# An antibody Fv against the helical face of an HPt domain

This site asks a binder to recognize a largely polar, helical surface. Amides, hydroxyls and charges of both signs need partners to replace the water they lose on binding, while only scattered hydrocarbon side chains are available for burial. The target is an HPt domain-containing protein from Nitrososphaerota.

Target: MSDEFVQLATKEINEEILGMKNILNSCSDDAEVFQNSDKFQKHTHKIKGLAPMMGKNALGNLAAVLDDILKQIMAGKTPSGMFDVMNNLVEDLAQNMNNDSDLDSVIQKTKNLLNNL

Starting Fv: VH: DVQLQESGPSLVKPSQTLSLTCSVTGDSITRREWSWIRKFPGNRLEYMGYVSNSGNPYYNPSLKSRISITRDTSKNQYYLDLNSVTTEDTATYYCANLALVYWGQGTLVTVSA VL: DIVLTQSPATLSVTPGNSVSLSCRASQSIEDNLHWYQQKSHESPRLLIKFASTLLSGIPSRFSGSGSGTDFTLSINSVETEDFGMYFCQQTDKLPFTFGGGTKLEIK

Predicted starting complex, target first:
Amino acid sequence: MSDEFVQLATKEINEEILGMKNILNSCSDDAEVFQNSDKFQKHTHKIKGLAPMMGKNALGNLAAVLDDILKQIMAGKTPSGMFDVMNNLVEDLAQNMNNDSDLDSVIQKTKNLLNNL
Amino acid sequence: DVQLQESGPSLVKPSQTLSLTCSVTGDSITRREWSWIRKFPGNRLEYMGYVSNSGNPYYNPSLKSRISITRDTSKNQYYLDLNSVTTEDTATYYCANLALVYWGQGTLVTVSA
Amino acid sequence: DIVLTQSPATLSVTPGNSVSLSCRASQSIEDNLHWYQQKSHESPRLLIKFASTLLSGIPSRFSGSGSGTDFTLSINSVETEDFGMYFCQQTDKLPFTFGGGTKLEIK
Repeated sequence: MSDEFVQLATKEINEEILGMKNILNSCSDDAEVFQNSDKFQKHTHKIKGLAPMMGKNALGNLAAVLDDILKQIMAGKTPSGMFDVMNNLVEDLAQNMNNDSDLDSVIQKTKNLLNNL
Repeated sequence: DVQLQESGPSLVKPSQTLSLTCSVTGDSITRREWSWIRKFPGNRLEYMGYVSNSGNPYYNPSLKSRISITRDTSKNQYYLDLNSVTTEDTATYYCANLALVYWGQGTLVTVSA
Repeated sequence: DIVLTQSPATLSVTPGNSVSLSCRASQSIEDNLHWYQQKSHESPRLLIKFASTLLSGIPSRFSGSGSGTDFTLSINSVETEDFGMYFCQQTDKLPFTFGGGTKLEIK
């Protein structure tokens, strides 16, 4: 992989994360998160595809689990507390991009959320 | 509901630092991203930057190293510092959330000798 | 930076008539375009997010359309309270940018 490709992919992942932050900043509750679940899912889908190409497998795994949660919401599930969950998970993605923070426990917690839907 | 209020001096001399405070009520500043925007005479708006819910800033490259956005979570406040101001920095300054749904009332800052 | 070009710069209208305001982006921004109203001595007010989603509390005479590079804000049957400045803003790429504005004034 060229340095230019890695830098472009990094920029694109960061832009997808910021896009999710923009949606969240225009939301005030769980219902608005549900109404925008398709917009969120477009962002998580792109991160899921791009992250492995940069060797960021933990980031990709978290994005994939969140992508699956969003698909369940798009199918009609309405889990309570999702506004706070989305805000926290999107910040966890951003922190990993900024300082390579450990995502292992967040991934497991997020899988448990998915399994309880 | 979320309310934002700018405070700070209305007059700053050239070469000094412009320092503004945004006080936030109705939400914790650690839950959202918070922005500074300015409107120049002639109705031109500029997005200056934001501070993330974890305290990491983004700055518009047009402001380079002159800008600093910080926060104090115990006071539920975030701050703008703009260094080395000139008369071209005369504007109305607004605080807002990242999505620009909630805005402060704005504060006019005049840079004049 | 992504440039947003608003036209016309000034639009004079008789109350009761309908108007359309244009915003063009220098590159595709998908639907990441937002519309604000600013009246004299007030802060900007978000009217429409993501090109076409009307915010709660905004009168239904306001609507937005477009995607990619060409966007329109429409006001059916303009009321006297609608006069003021209108700005578009993009959030597709940092730095976020605004259009130069359209002034809506009484004819």

Numbering runs sequentially along each chain and follows no antibody scheme. Every structure and effect here is a computational prediction, and none has been confirmed by experiment. Binder residues are labelled heavy or light, and all others belong to the target. Each mutant is compared with the template, the best design up to that point.

## The CDR3 loops and the Asn22–Ser26 stretch

Heavy L98Q/light K49L is predicted to be severely damaging. In the template, heavy Leu98 in CDR-H3 lies against Lys21, Asn22 and Asn25, and its backbone hydrogen-bonds to Asn25. Light Lys49, a framework residue, hydrogen-bonds to Ser26. The mutant has no reliable docking geometry, so the cause could be the polar glutamine, the lost lysine amine or both.

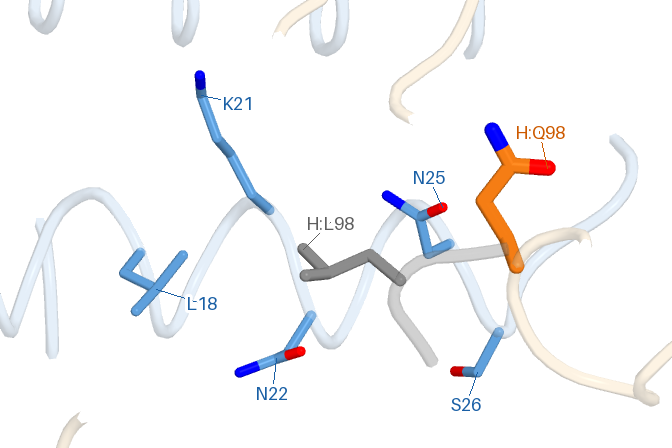
Heavy L98Q, overlaid on the template's pose near Leu18, Lys21, Asn22, Asn25 and Ser26, with the old side chain gray, the new one orange and target residues blue. In every panel, a dashed line is a polar contact in that particular model; the text goes by what most predictions agree on, which may be fewer bonds.

With light T91Q, predicted affinity is higher. This CDR-L3 threonine only rests against Asn22, whereas glutamine also hydrogen-bonds to it. Pairing amide with amide plausibly outweighs the loosening of light Lys49 from Ser26. The mutant becomes the template.

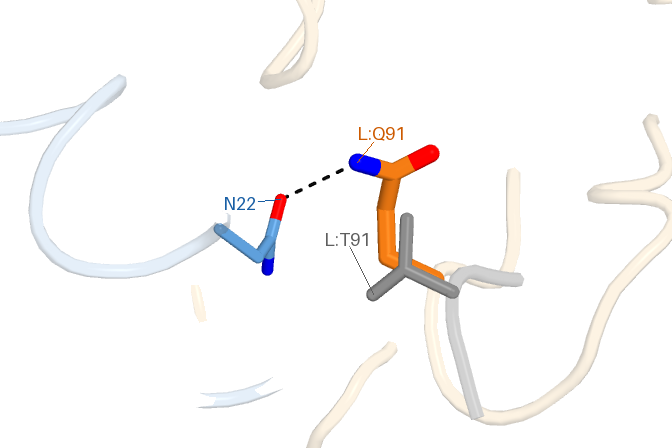
Light T91Q beside Asn22.

Heavy L98H/light K93T is predicted to be very harmful. It puts a polar ring in place of the leucine, which now also reaches Leu18, and removes the CDR-L3 lysine that forms a salt bridge with Glu15. The complex cannot be modelled with confidence, and neither swap can be singled out.

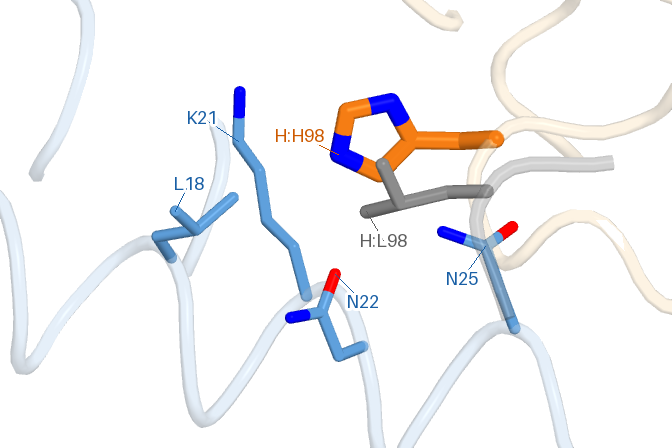
Heavy L98H with Leu18, Lys21, Asn22 and Asn25.

## The heavy-chain loops from Asn25 to Asn98

Heavy S54D is predicted to be tolerated, with no real change. The CDR-H2 serine only grazes Glu91 and Gln95. Aspartate hydrogen-bonds to Gln95 but brings its negative charge close to Glu91, and these effects may cancel. The template stays.

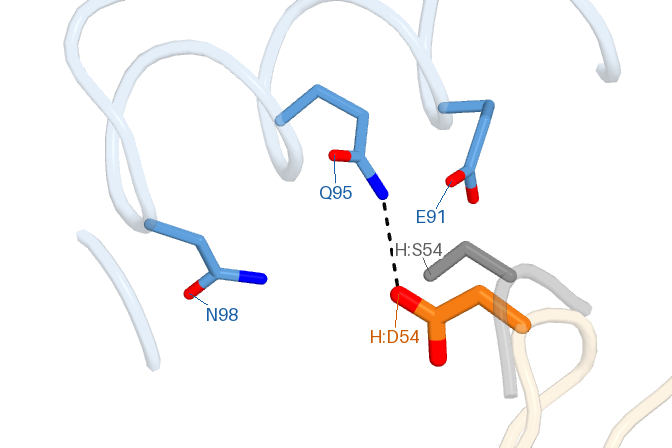
Heavy S54D near Glu91, Gln95 and Asn98.

Predicted affinity is lower for heavy A99L. The CDR-H3 alanine sits against Asn25 and Ser26, and leucine extends to Asn22 as well. Heavy Arg32 gains hydrogen bonds to the target backbone, but heavy Val101 leaves Ser26, light Gln91 stops packing on Asn22, and heavy Asn53 loses its bond to Glu91. The extra bulk seems to displace its neighbors.

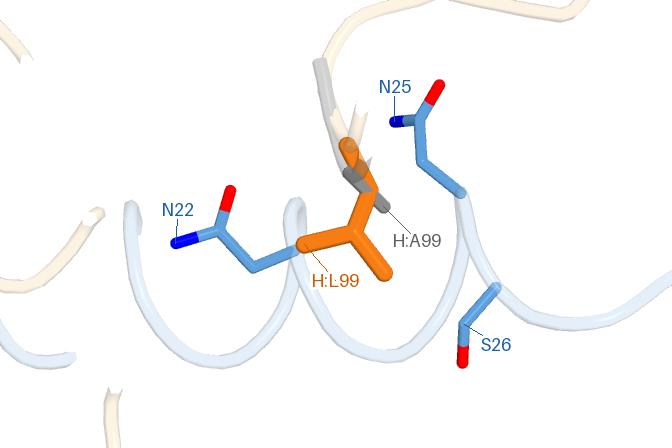
Heavy A99L against Asn22, Asn25 and Ser26.

Heavy E33D/N56Y is predicted to be advantageous. In CDR-H1, the shorter aspartate keeps the glutamate's salt bridge to Lys21 and hydrogen bond to Asn25, and adds a backbone bond to Asn25, although it lies near the like charge of Glu91. In CDR-H2, tyrosine lays its ring on Gln95 and Asn98, where asparagine hardly reached the target. Heavy Arg31 also gains contacts with Phe83 and Asn87, while light Gln91 loses a hydrogen bond to Asn22. Either swap could supply the benefit, and both enter the template.

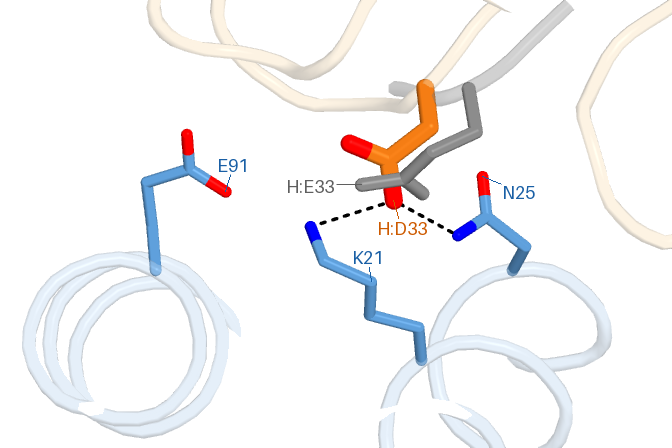
Heavy E33D with Lys21, Asn25 and Glu91.

Heavy R31S/Y56N gives much lower predicted affinity. Heavy Arg31 in CDR-H1 lies on Phe83, forms a salt bridge with Asp84 and bonds to Asn87 through its backbone, whereas serine only brushes Asn87. Restoring heavy Asn56 also gives up the ring's packing on Gln95 and Asn98. Both shorter side chains withdraw from the target, so the loss may be shared.

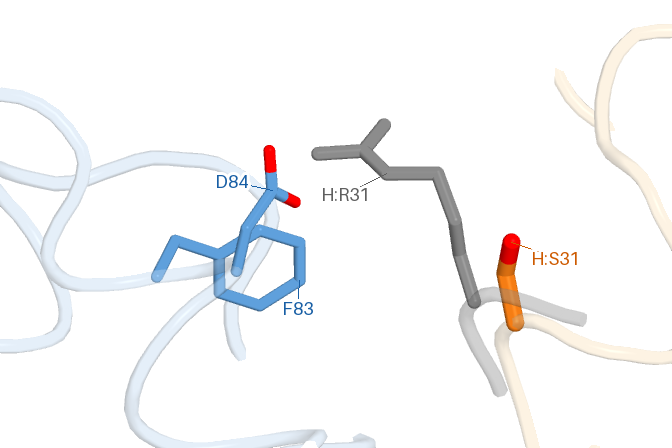
Heavy R31S beside Phe83 and Asp84.

Heavy S54L/light K49L is predicted to be strongly damaging. In this template, heavy Ser54 hydrogen-bonds to Glu91 and Gln95, and light Lys49 to the Ser26 backbone. The leucines still touch Glu91 and Ser26 respectively, but their side chains cannot donate hydrogen bonds. Covering polar groups without satisfying them is a likely cost.

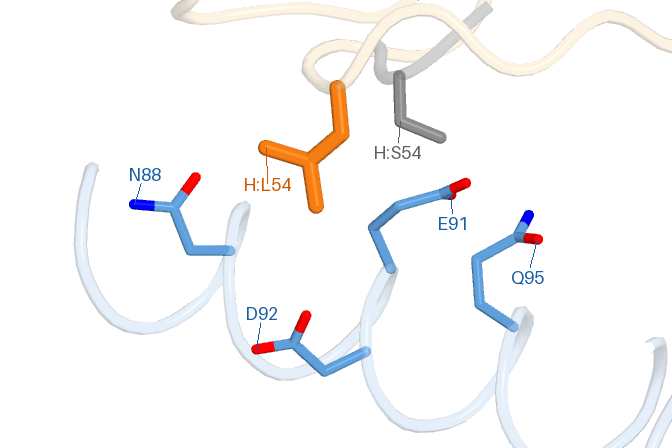
Heavy S54L among Asn88, Glu91, Asp92 and Gln95.

For heavy R31S/R32N, the predicted effect is very harmful. The swaps remove both the arginine that engages Phe83 and Asp84 and its neighbor, which hydrogen-bonds to the backbone of Asn25 and Cys27 at the helix end. No dependable pose emerges. Short, neutral side chains probably lack the reach and charge for these roles.

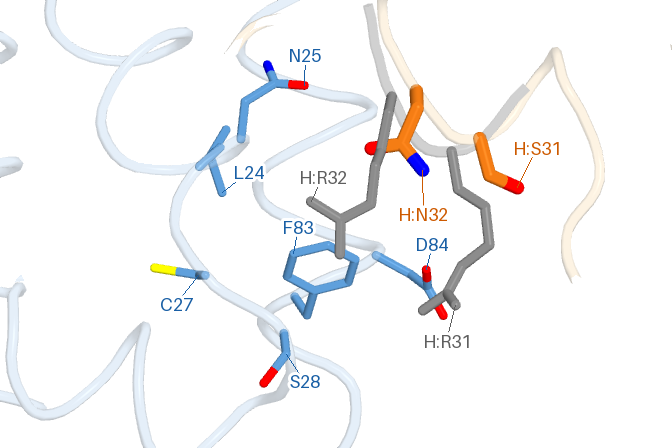
Heavy R31S/R32N, overlaid on the template's pose near Leu24, Asn25, Cys27, Ser28, Phe83 and Asp84.

## The CDR3 loops around Leu18 and Asn22

Light L94G is predicted to be harmless, though it brings no gain and is not kept. The CDR-L3 leucine packs against Leu18, and glycine makes no lasting contact. Heavy Tyr50 now touches Leu18 and heavy Tyr58 bonds to Asn98, which may compensate.

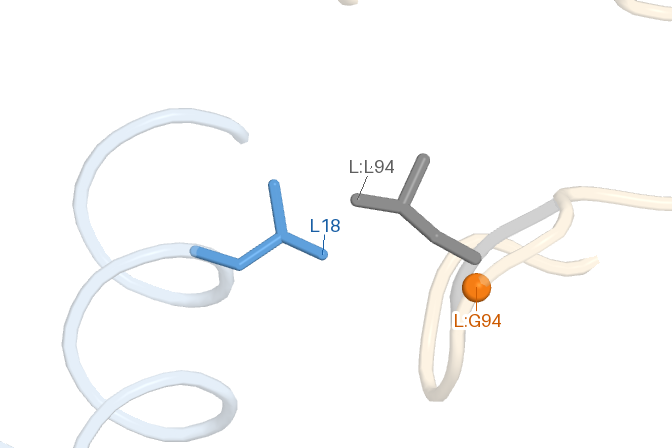
Light L94G beside Leu18.

Heavy L98W has far lower predicted affinity. Tryptophan keeps the leucine's contacts with Lys21 and Asn25, reaches Leu18 and hydrogen-bonds to Asn22. However, heavy Asn97 loses its bond to the Asn25 backbone, and heavy Arg31 and heavy Asn53 lose contacts with Asn87 and Glu91. The indole appears too large to fit without disturbing the other loops. With the glutamine and histidine mutants, this suggests that leucine's shape and nonpolar character both matter, although only tryptophan is tested alone.

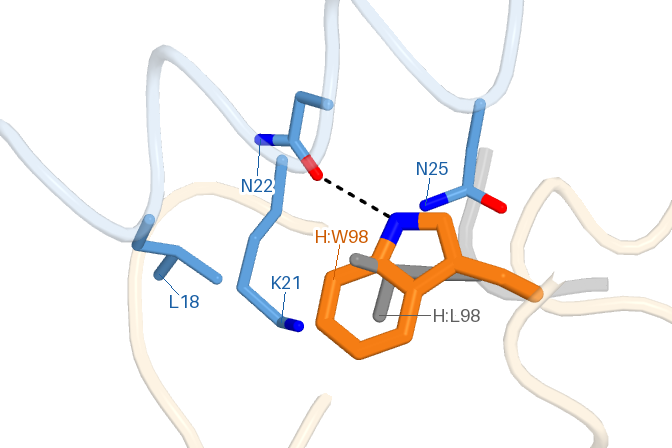
Heavy L98W against Leu18, Lys21, Asn22 and Asn25.

Heavy L100G/light Q91N is predicted to be helpful. Light Asn91 keeps the glutamine's backbone hydrogen bond to Asn22 and also packs against that residue. Heavy position 100 has no steady target contact before or after, so any effect of glycine is presumably indirect, perhaps through the shape of CDR-H3. Heavy Asp33 settles against Asn25, and light Lys49 regains its fuller contact with Ser26. The pair is carried forward, with the credit unresolved.

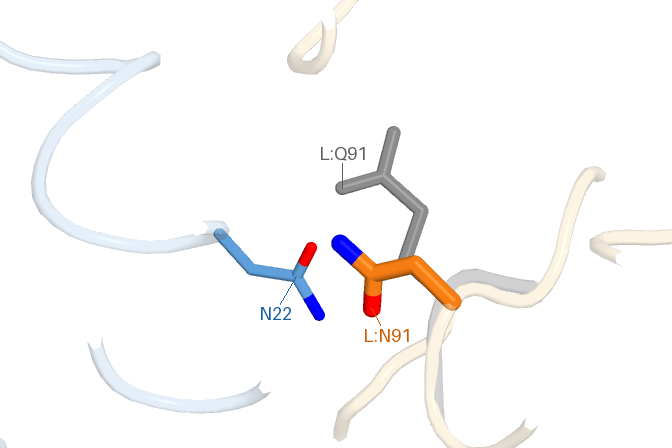
Light Q91N beside Asn22.

## The flanks at Lys39, Cys27 and Glu91

Heavy S54T/light F50N is predicted to be highly damaging. Threonine preserves the serine's contacts with Glu91 and adds a bond to Gln95. In CDR-L2, light Phe50 spans Asn22, Ile23 and Lys39, but asparagine makes no stable contact. Light Asp31 also loses its salt bridge to Lys39, and light Lys49 partly releases Ser26. The missing ring is the likelier cause, though the swaps are not separated.

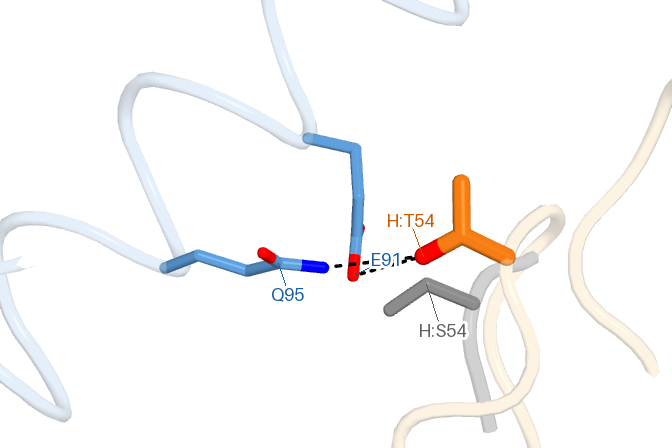
Heavy S54T near Glu91 and Gln95.

Predicted affinity is much lower with heavy R32S/N97E. Heavy Arg32 bonds to the backbone of Asn25 and Cys27, and heavy Asn97 to that of Asn25. Serine falls out of contact, glutamate only skims Asn25, and heavy Asp33 loosens from that residue too. Backbone carbonyls need donors, which may explain why a short hydroxyl and a carboxylate serve poorly here.

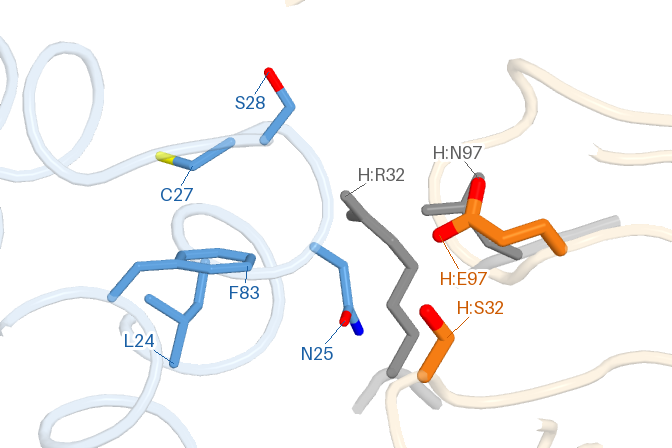
Heavy R32S/N97E with Leu24, Asn25, Cys27, Ser28 and Phe83.

Heavy N53R is predicted to be tolerated, leaving the template in place. Arginine in this CDR-H2 position retains the asparagine's bond to the Asn87 backbone and its packing on Glu91, then adds a bond to Asn88. Heavy Arg31 meanwhile leaves Phe83, possibly offsetting the gain.

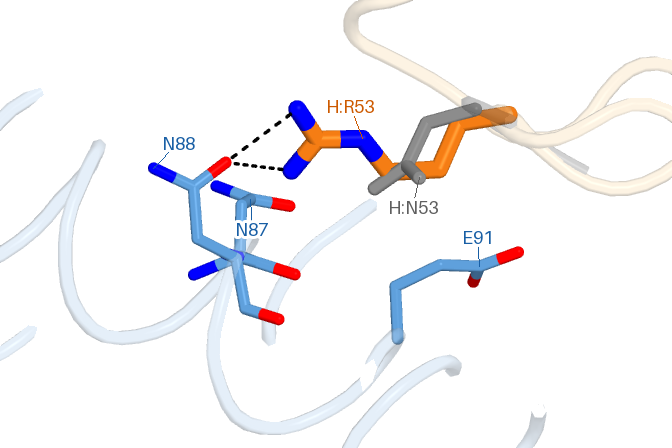
Heavy N53R among Asn87, Asn88 and Glu91.

Heavy S54Y/Y102F leaves predicted affinity essentially unchanged and is not adopted. Tyrosine trades the serine's hydrogen bond to Glu91 for bonds to Asp92 and the Asn88 backbone, and packs against all three residues. Heavy Tyr102 only just reaches Ser28, and phenylalanine has no steady contact. Losses at heavy Arg32, Asn53 and Tyr56 may balance the new interactions.

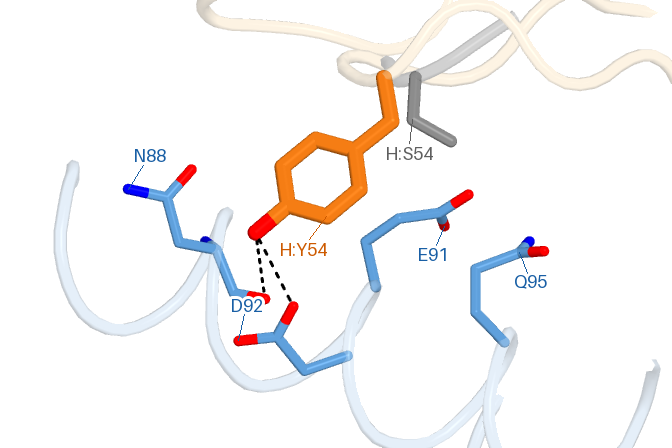
Heavy S54Y among Asn88, Glu91, Asp92 and Gln95.

## What the target wants

The best design carries heavy E33D/N56Y/L100G and light T91N. Its interface is modelled with confidence, and its predicted affinity is far higher than that of the starting Fv.

Final Fv: VH: DVQLQESGPSLVKPSQTLSLTCSVTGDSITRRDWSWIRKFPGNRLEYMGYVSNSGYPYYNPSLKSRISITRDTSKNQYYLDLNSVTTEDTATYYCANLAGVYWGQGTLVTVSA VL: DIVLTQSPATLSVTPGNSVSLSCRASQSIEDNLHWYQQKSHESPRLLIKFASTLLSGIPSRFSGSGSGTDFTLSINSVETEDFGMYFCQQNDKLPFTFGGGTKLEIK

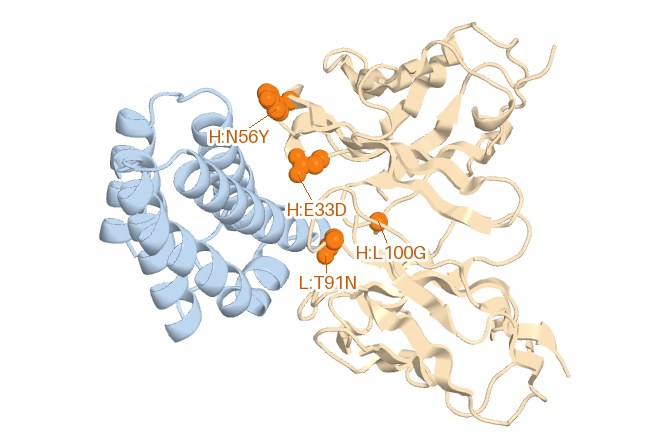
The whole final complex, with the target pale blue, the binder pale orange and side chains that differ from the start as orange spheres.

The predictions favor a close, polar fit around Lys21, Asn22, Asn25 and Ser26. Heavy Asp33 supplies an acid for Lys21, light Asn91 sets an amide against Asn22, and heavy Arg32, heavy Asn97 and light Lys49 offer donors to the backbone at the helix end. Between them, the favored side chains are leucine at heavy 98 and a small alanine at heavy 99.

On the flanks, the models favor heavy Arg31 at Phe83 and Asp84, light Phe50 at Ile23 and Lys39, and heavy Tyr56 at Asn98, with light Asp31 and light Lys93 complementing Lys39 and Glu15. Most of these preferences rest on paired swaps. Heavy 53, heavy 54 and light 94 allow more variation, although the retained heavy Ser54 suits Glu91 with its hydroxyl.

The changes to avoid are extra bulk at heavy 98 or 99, shortened CDR-H1 arginines, loss of the light Phe50 ring, and hydrocarbon in place of the donor at light 49. A new contact is expected to help only if the neighboring loops can keep enough of theirs.